A phenylalanine on a short helix near the start of the target chain lies at the heart of this site, with binder side chains gathered around it. The target is a bacterial adenosine deaminase domain-containing protein, or possibly one domain of it, and the binder is an 84-residue miniprotein.

Target sequence: MTFEDFKPAFDKVAKAGYPCTTHAGEHFGPDTILDAIEKLPVSRIGHGVRISEDESAVKEIIKKGIVLEICPGSNVSLGVYKNYSEHPFPYLRNCGCKVTLNSDDPPFFHTNIGKEYENAHTNFGLSIDNLLDITRTAINAAFIKDDEKKRLQAKVDSWKKSG

Starting binder: GNRYILTFYKDRPKGRILTILIAEEIERDGRRYNRIEVIVYRVINGERFELYREVVIVDAKDKEAFSRTADRFVDIGFDYAENN

This is the structural model for those sequences.
């Protein structure tokens, strides 16, 4: 099964005007990730970690403002990367990609992500300020109303001031 | 194996109707199959309540059966989103 086999379903949903997301590419190379982004009207893509293998593709992700919904725990568990030290999450973030931390649930359900945040602190060395910044990225990418985004961003900002 | 997920939703008075379509390549006894699943939830205050679920497994070589099933599953999601 290839992306071309699945693409008609994405096209049908997008043409009907539904807000949608896709998970493509925890195992797929940069070319497949770029193809999905060019052919689908999406602002978010599930996984997309192997974009790190192509610097020009990373620049295209940044230029288009695509959010990468990364599941580092799943990537290591499935052997996409050998361990956390080889995982490209820090590299992608440092390049300026919009990245979020997710469990391997569908992206719409962002509950139960505490383990991924703890693992990112422990295994990527991300500071609390880094994790708050990642949370702001997730809020901005969420399919929620702008006033809800503003309210949640204010909560994050208030946490930073107290810490 | 290869796995694709398509998630879409529509907000409704009784709660968000969320459709998840999952396609995954699987192997059984040296043969390859595509497993297609649709799940429809109503979401109320962040909790999911399953309204529908269906799984179809087709031979990996039968691209027409895959396409027909995925198209039908999207229509199921549309029906729930528009009528609930």
């Amino acid at each position: 099964m290839t992306f071309e086999d699945f693409k008609p379903a994405f096209d049908k949903v997008a043409k009907a005007g539904y807000p949608c997301t896709t998970h493509a590419g925890e195992h797929f190379g940069p070319d497949t990730i770029l193809d999905a982004i060019e052919k689908l009207p999406v602002s978010r893509i599930g996984h997309g970690v192997r974009i790190s293998e192509d610097e020009s593709a990373v620049k295209e992700i940044i230029k288009k403002g695509i959010v990468l919904e990364i599941c580092p725990g799943s990537n290591v568990s499935l052997g996409v990367y050998k361990n956390y030290s080889e995982h490209p999450f820090p590299y992608l973030r440092n390049c300026g990609c919009k990245v979020t931390l997710n469990s391997d649930d569908p992206p719409f359900f962002h509950t139960n992500i505490g383990k991924e945040y703890e693992n990112a602190h422990t295994n990527f060395g991300l500071s609390i300020d880094n994790l708050l910044d990642i949370t702001r990225t997730a809020i901005n990418a969420a399919f929620i109303k702008d006033d809800e985004k503003k309210r949640l961003q204010a909560k994050v900002d208030s946490w930073k001031k107290s810490g | 194996g290869n796995r694709y997920i398509l998630t879409f939703y529509k907000d409704r008075p009784k709660g968000r109707i969320l459709t998840i379509l999952i396609a995954e390549e699987i192997e059984r006894d040296g043969r390859r199959y595509n497993r297609i699943e649709v799940i429809v939830y109503r979401v109320i205050n962040g909790e999911r309540f399953e309204l529908y679920r269906e799984v179809v497994i087709v031979d990996a070589k039968d691209k027409e059966a895959f396409s027909r099933t995925a198209d039908r599953f999207v229509d199921i999601g549309f029906d729930y989103a528009e009528n609930n």

That phenylalanine is the target's F6. The binder's first strand passes it and runs alongside target residues P19 to H23, while the binder's helix lies against D5, A9, K12 and V13. All structures and binding changes here come from a computer model, and none is measured. Each round mutates the template, meaning the best design so far.

## Round 1

Q: What follows from mutating the binder's K to E at position 10, E to Q at 24, F to V at 66 and E to F at 82?

A: Predicted binding is reduced. On the binder's helix, F66 covers the target's M1, D5 and F6, whereas the smaller V66 reaches only M1. F82 gives up a hydrogen bond to target Y18, although E10 gains one, and position 24 stays peripheral. Lost packing may contribute, but no mutation is tested alone. The template stays.

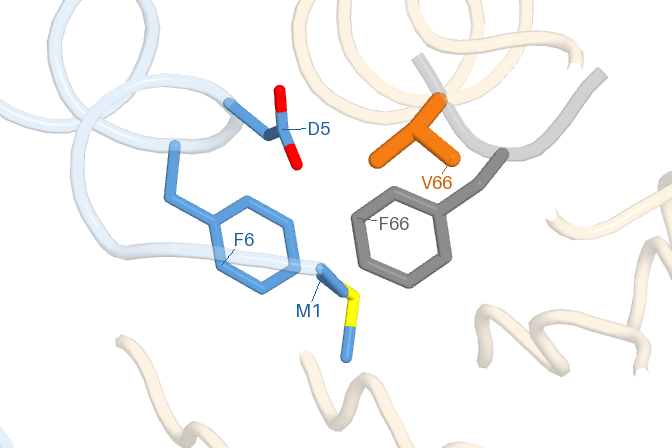
F to V at position 66 beside target M1, D5 and F6, with the old side chain gray, the new one orange and the target blue. Only one of the repeated predictions is pictured each time, with dashes for its possible hydrogen bonds; a bond that most other predictions lack is treated as absent in the text.

## Round 2

Q: How does Y to H at position 4, in the first strand, fare?

A: Predicted binding is unchanged. The smaller ring still lies against target M1, T2, F3 and F6, but loses F28 and a hydrogen bond to the F3 backbone. Those lost contacts appear dispensable. The template keeps Y4.

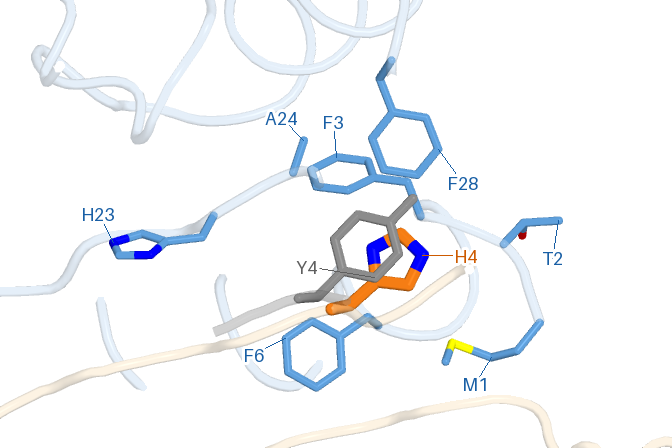
Y to H at position 4, near target M1, T2, F3, F6 and F28.

## Round 3

Q: What about T to V at position 7 with F to Y at 8?

A: The pair leaves predicted binding about the same. Binder V7 keeps the backbone hydrogen bond to target T21 and adds packing there. Y8 meets target V13, Y18 and C20 just as F8 does, so its hydroxyl brings no evident benefit. Neither is kept.

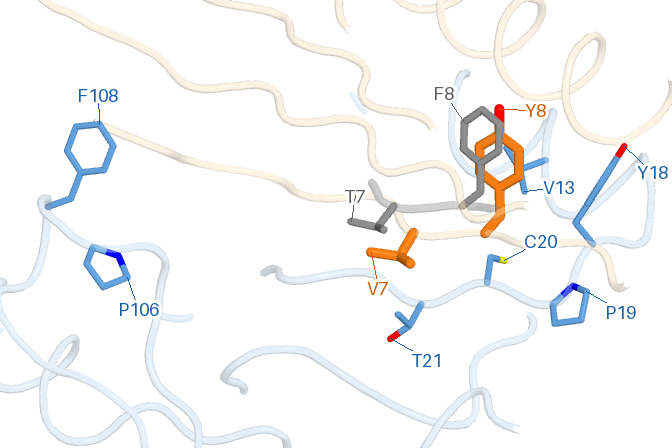
T to V at position 7 and F to Y at 8, near target V13, Y18, C20 and T21.

## Round 4

Q: What does T to S at position 7 do?

A: Predicted binding holds steady, and the template stays. Serine preserves the backbone pairing with target T21 and adds another hydrogen bond to it, while binder L6 and L21 lose some packing. A pairing made through the backbone may explain why T, V and S all fit.

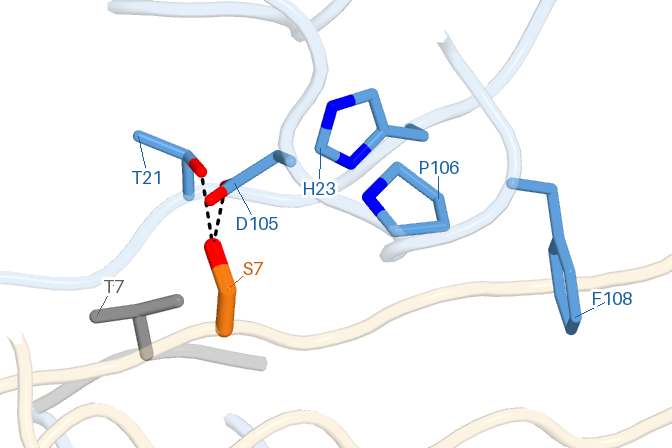
T to S at position 7, near target T21 and H23.

## Round 5

Q: What is the effect of Y to P at position 9, further along this strand?

A: Predicted binding is improved, and P9 enters the template. Both residues rest against target P19 and F143. Elsewhere, binder L6 gains target C20, Y4 leaves target F28, and hydrogen bonds near the target's first residues rearrange. The contacts offer no clear explanation, though proline's rigid ring may steady a suitable backbone shape.

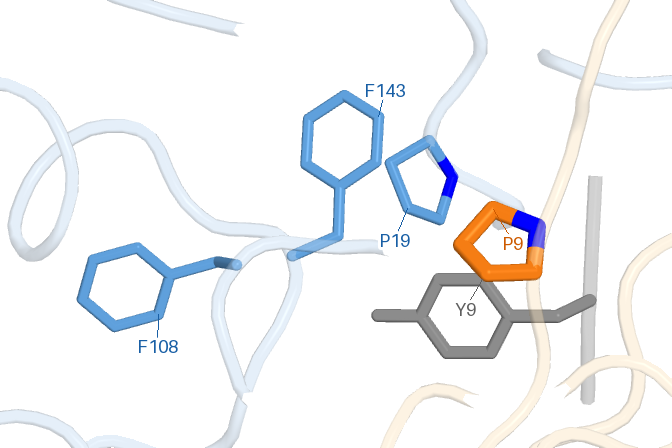
Y to P at position 9, near target P19 and F143.

## Round 6

Q: How does the binder respond to N to E at position 45, G to Q at 46, E to Q at 47 and F to L at 78?

A: Predicted binding is unchanged. Positions 45 to 47 make no lasting contact with the target. On the helix, L78 retains target A16 and Y18 but loses K12 and V13, suggesting that a smaller hydrophobic group can suffice. None is carried forward.

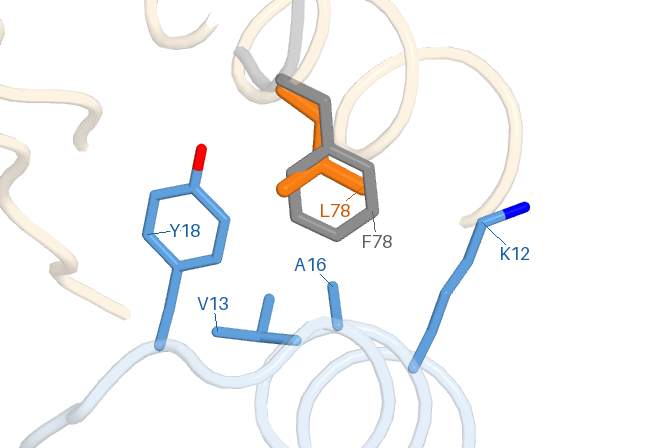
F to L at position 78, near target K12, V13, A16 and Y18.

## Round 7

Q: What comes of N to M at position 2 with Y to F at 4?

A: Together they improve predicted binding, and both are kept. In the binder's opening loop, N2 only grazes target M1, while M2 settles against target F3 and F28. Binder F4 keeps tyrosine's packing without its hydrogen bond to the M1 backbone. Flexible, nonpolar methionine plausibly suits those aromatic rings, but the credit belongs to the pair.

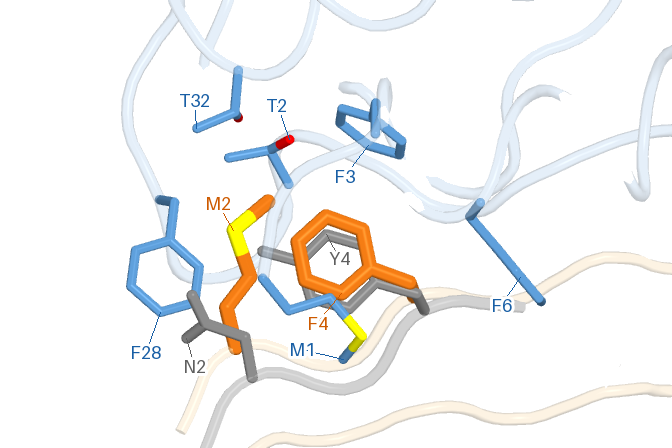
N to M at position 2 and Y to F at 4, near target M1, F3, F6 and F28.

## Round 8

Q: What happens with P to V at position 9, E to M at 24, K to L at 63 and V to E at 74?

A: Predicted binding is greatly reduced, so the template stands. Binder V9 gains a backbone hydrogen bond to target P19 but loses F143, and M24 stays peripheral. L63 cannot keep lysine's salt bridge with target D5. E74 retains target A9, K12 and V13, placing a charge in a largely nonpolar patch. Several of these could be costly.

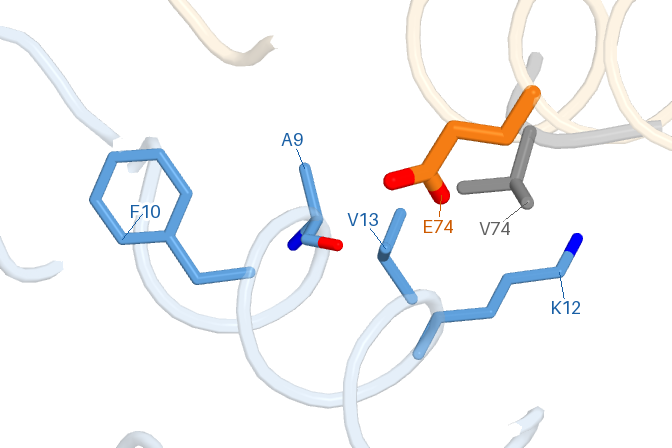
V to E at position 74, near target A9, K12 and V13.

## Round 9

Q: What does A to Q at position 70, on the helix, do?

A: Predicted binding is improved, and Q70 joins the template. Alanine scarcely reaches target F6 and A9. Glutamine lies against A9 and hydrogen-bonds to the backbone of target D5 and A9, although binder F66 loses F6. Its longer reach and amide tip seem to suit this stretch of target helix.

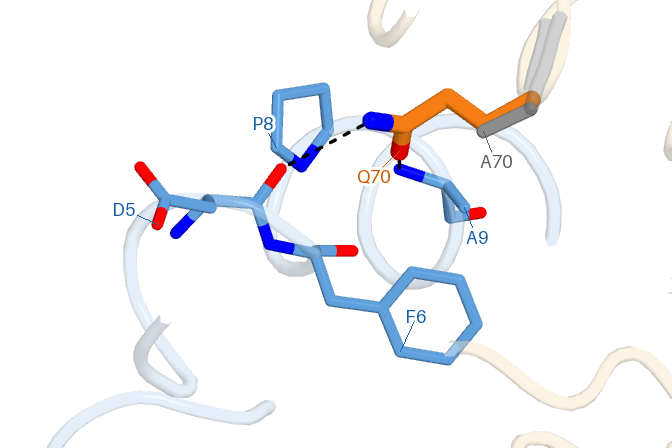
A to Q at position 70, near target D5, F6 and A9.

## Round 10

Q: And Q to M at position 70?

A: This mutation reduces predicted binding, so Q70 stays. Methionine touches target F6 and A9 but cannot reproduce the amide's hydrogen bonds. Since the side chains are similar in length, polar contacts probably matter more here than filling space.

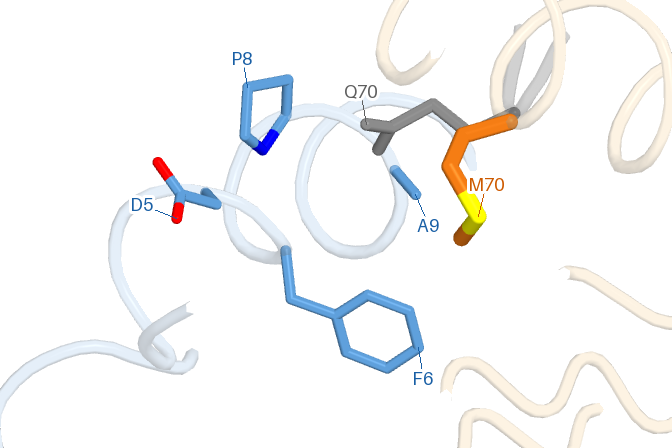
Q to M at position 70, near target D5, F6 and A9.

## Round 11

Q: How does V to W at position 74 fare?

A: Predicted binding is sharply reduced, and V74 stays. Tryptophan meets the same target residues, A9, K12 and V13, but binder M2 loses target F3 and T32, and binder F8 loses C20. Despite some new contacts elsewhere, the bulky ring may be shifting the binder out of its fit.

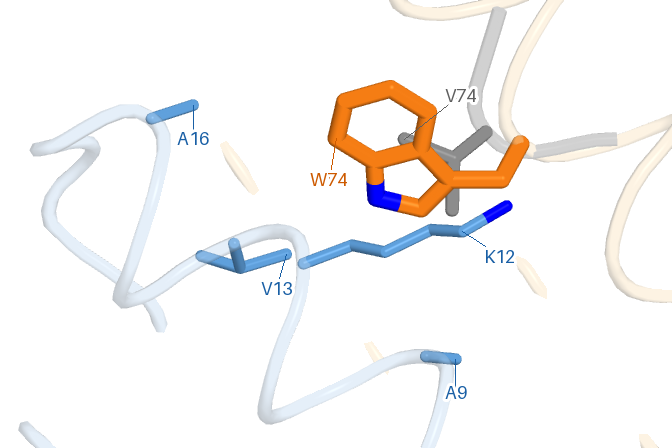
V to W at position 74, near target A9, K12, V13 and A16.

## Round 12

Q: What follows from F to L at position 8, D to S at 11, N to F at 34 and D to N at 71?

A: Predicted binding is reduced, and none is kept. Binder F8 nestles among target V13, Y18 and C20, whereas L8 only brushes Y18. N71 trades a salt bridge with target K12 for a hydrogen bond. S11 loses faint contacts with target F143 and I144, and position 34 still touches M1. The lost ring and charge are both plausible causes.

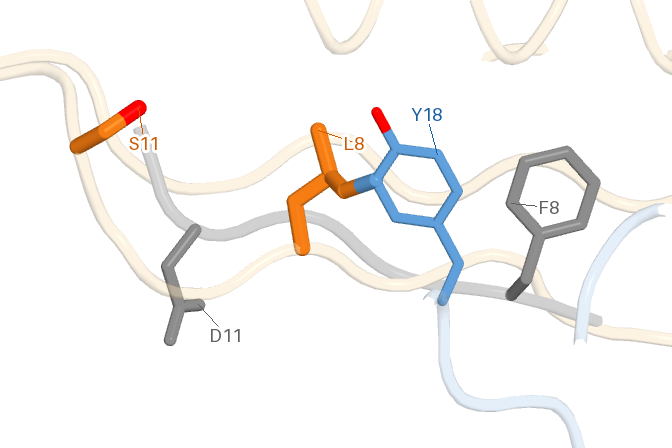
F to L at position 8 and D to S at 11, with the old binder laid onto the new pose near target Y18.

## Round 13

Q: What about M to L at position 2 with F to Y at 4?

A: The pair greatly reduces predicted binding, leaving the template as it is. Binder M2 spans target F3, F28 and T32, but branched L2 merely skims M1. Y4 packs as F4 does, so suspicion falls on position 2, though it is not tested alone.

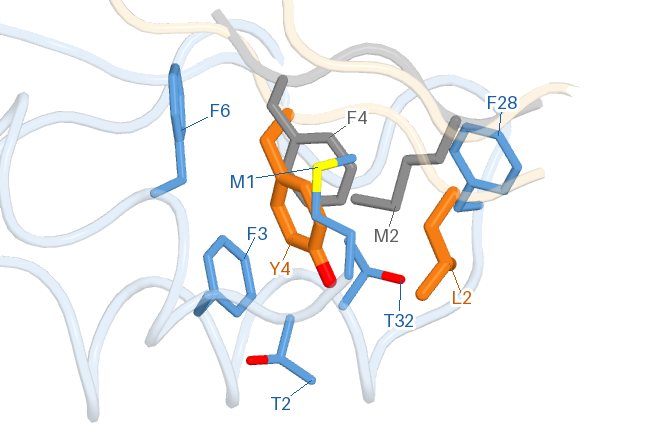
M to L at position 2 and F to Y at 4, near target M1, F3, F28 and T32.

## Round 14

Q: What is the effect of L to N at position 6 with A to V at 23?

A: Predicted binding is greatly reduced, and neither is kept. Binder L6 contacts target F6, A9, F10, V13 and C20, while polar N6 retains only F6 and F10. In the second strand, V23 touches target M1 and F6 as alanine does. Binder M2 and Q70 also lose contacts. An amide likely suits this oily pocket poorly, though valine's bulk may contribute.

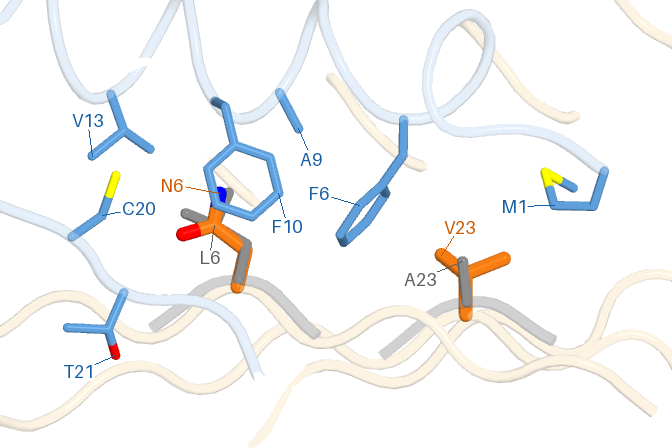
L to N at position 6 and A to V at 23, near target M1, F6, A9, F10, V13 and C20.

## Round 15

Q: What does E to M at position 25, in the second strand, do?

A: Predicted binding is unchanged. Either side chain makes only glancing contact with target M1, so its chemistry seems to matter little. The template keeps E25.

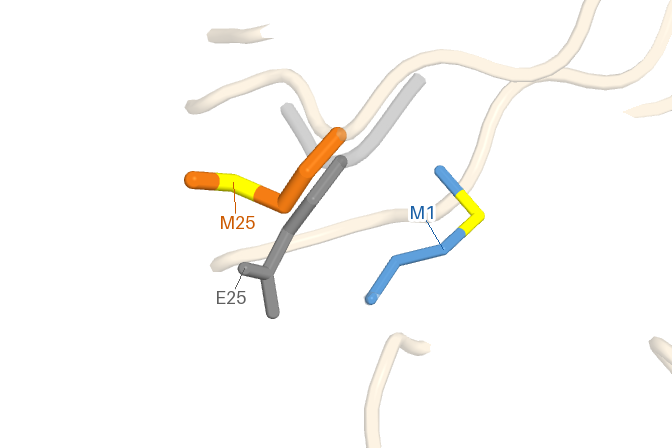
E to M at position 25, near target M1.

## Round 16

Q: What comes of T to E at position 7, E to M at 25, R to P at 32 and F to W at 66?

A: Predicted binding is improved, and all are kept. Binder E7 preserves the backbone pairing with target T21 and adds a hydrogen bond to H23. W66 stays against target M1 and exchanges packing on D5 for a hydrogen bond to its backbone. M25, neutral alone, remains peripheral, and position 32 has no stable target contact. The new hydrogen bonds may explain the gain, but neither is isolated.

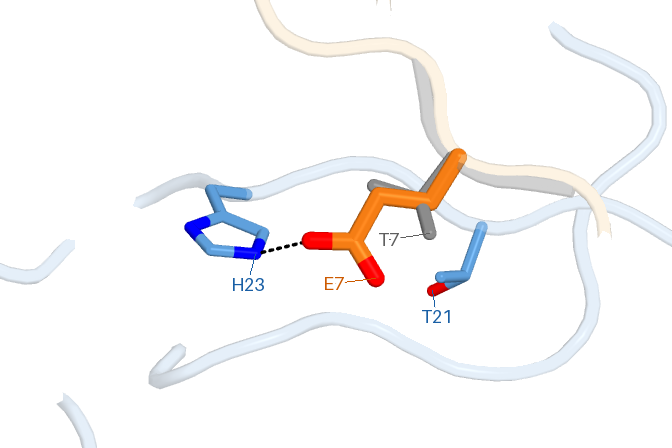
T to E at position 7, near target T21 and H23.

## What the target favors

The round 16 design is the best overall, with a confidently modelled interface and predicted binding greatly improved over the start. It carries new residues M2, F4, E7, P9, M25, P32, W66 and Q70.

Final binder: GMRFILEFPKDRPKGRILTILIAEMIERDGRPYNRIEVIVYRVINGERFELYREVVIVDAKDKEAWSRTQDRFVDIGFDYAENN

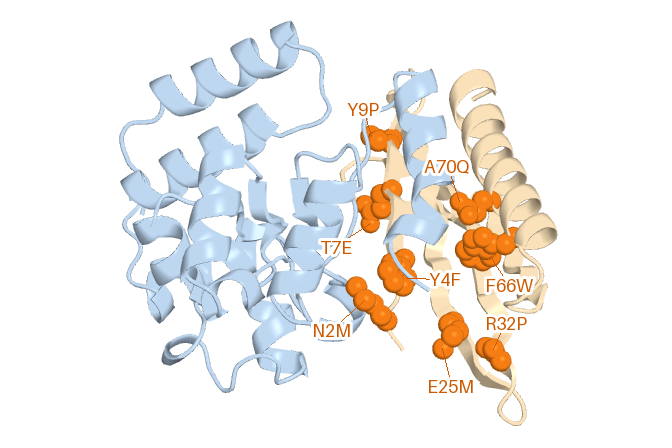
The whole final complex, with the target pale blue, the binder pale orange and side chains that differ from the start as orange spheres.

The predictions favor a binder strand that pairs with target T21 and supplies nonpolar side chains: M2 against F3 and F28, a ring at position 4 and leucine at 6 around target F6, an aromatic at 8 beside Y18, and P9 against P19 and F143. Position 7 tolerates variety, with glutamate able to reach target H23.

On the binder's helix, they favor a large aromatic at 66, glutamine at 70 for the target's backbone, compact valine at 74 and acidic residues at 71 and 75 facing target K12.

The clearest things to avoid are great bulk at 74 and methionine in place of Q70. Leucine at 2 or 8, asparagine at 6 or 71, valine at 66 and glutamate at 74 also warrant caution, though each accompanies reduced predicted binding only in combination with other mutations.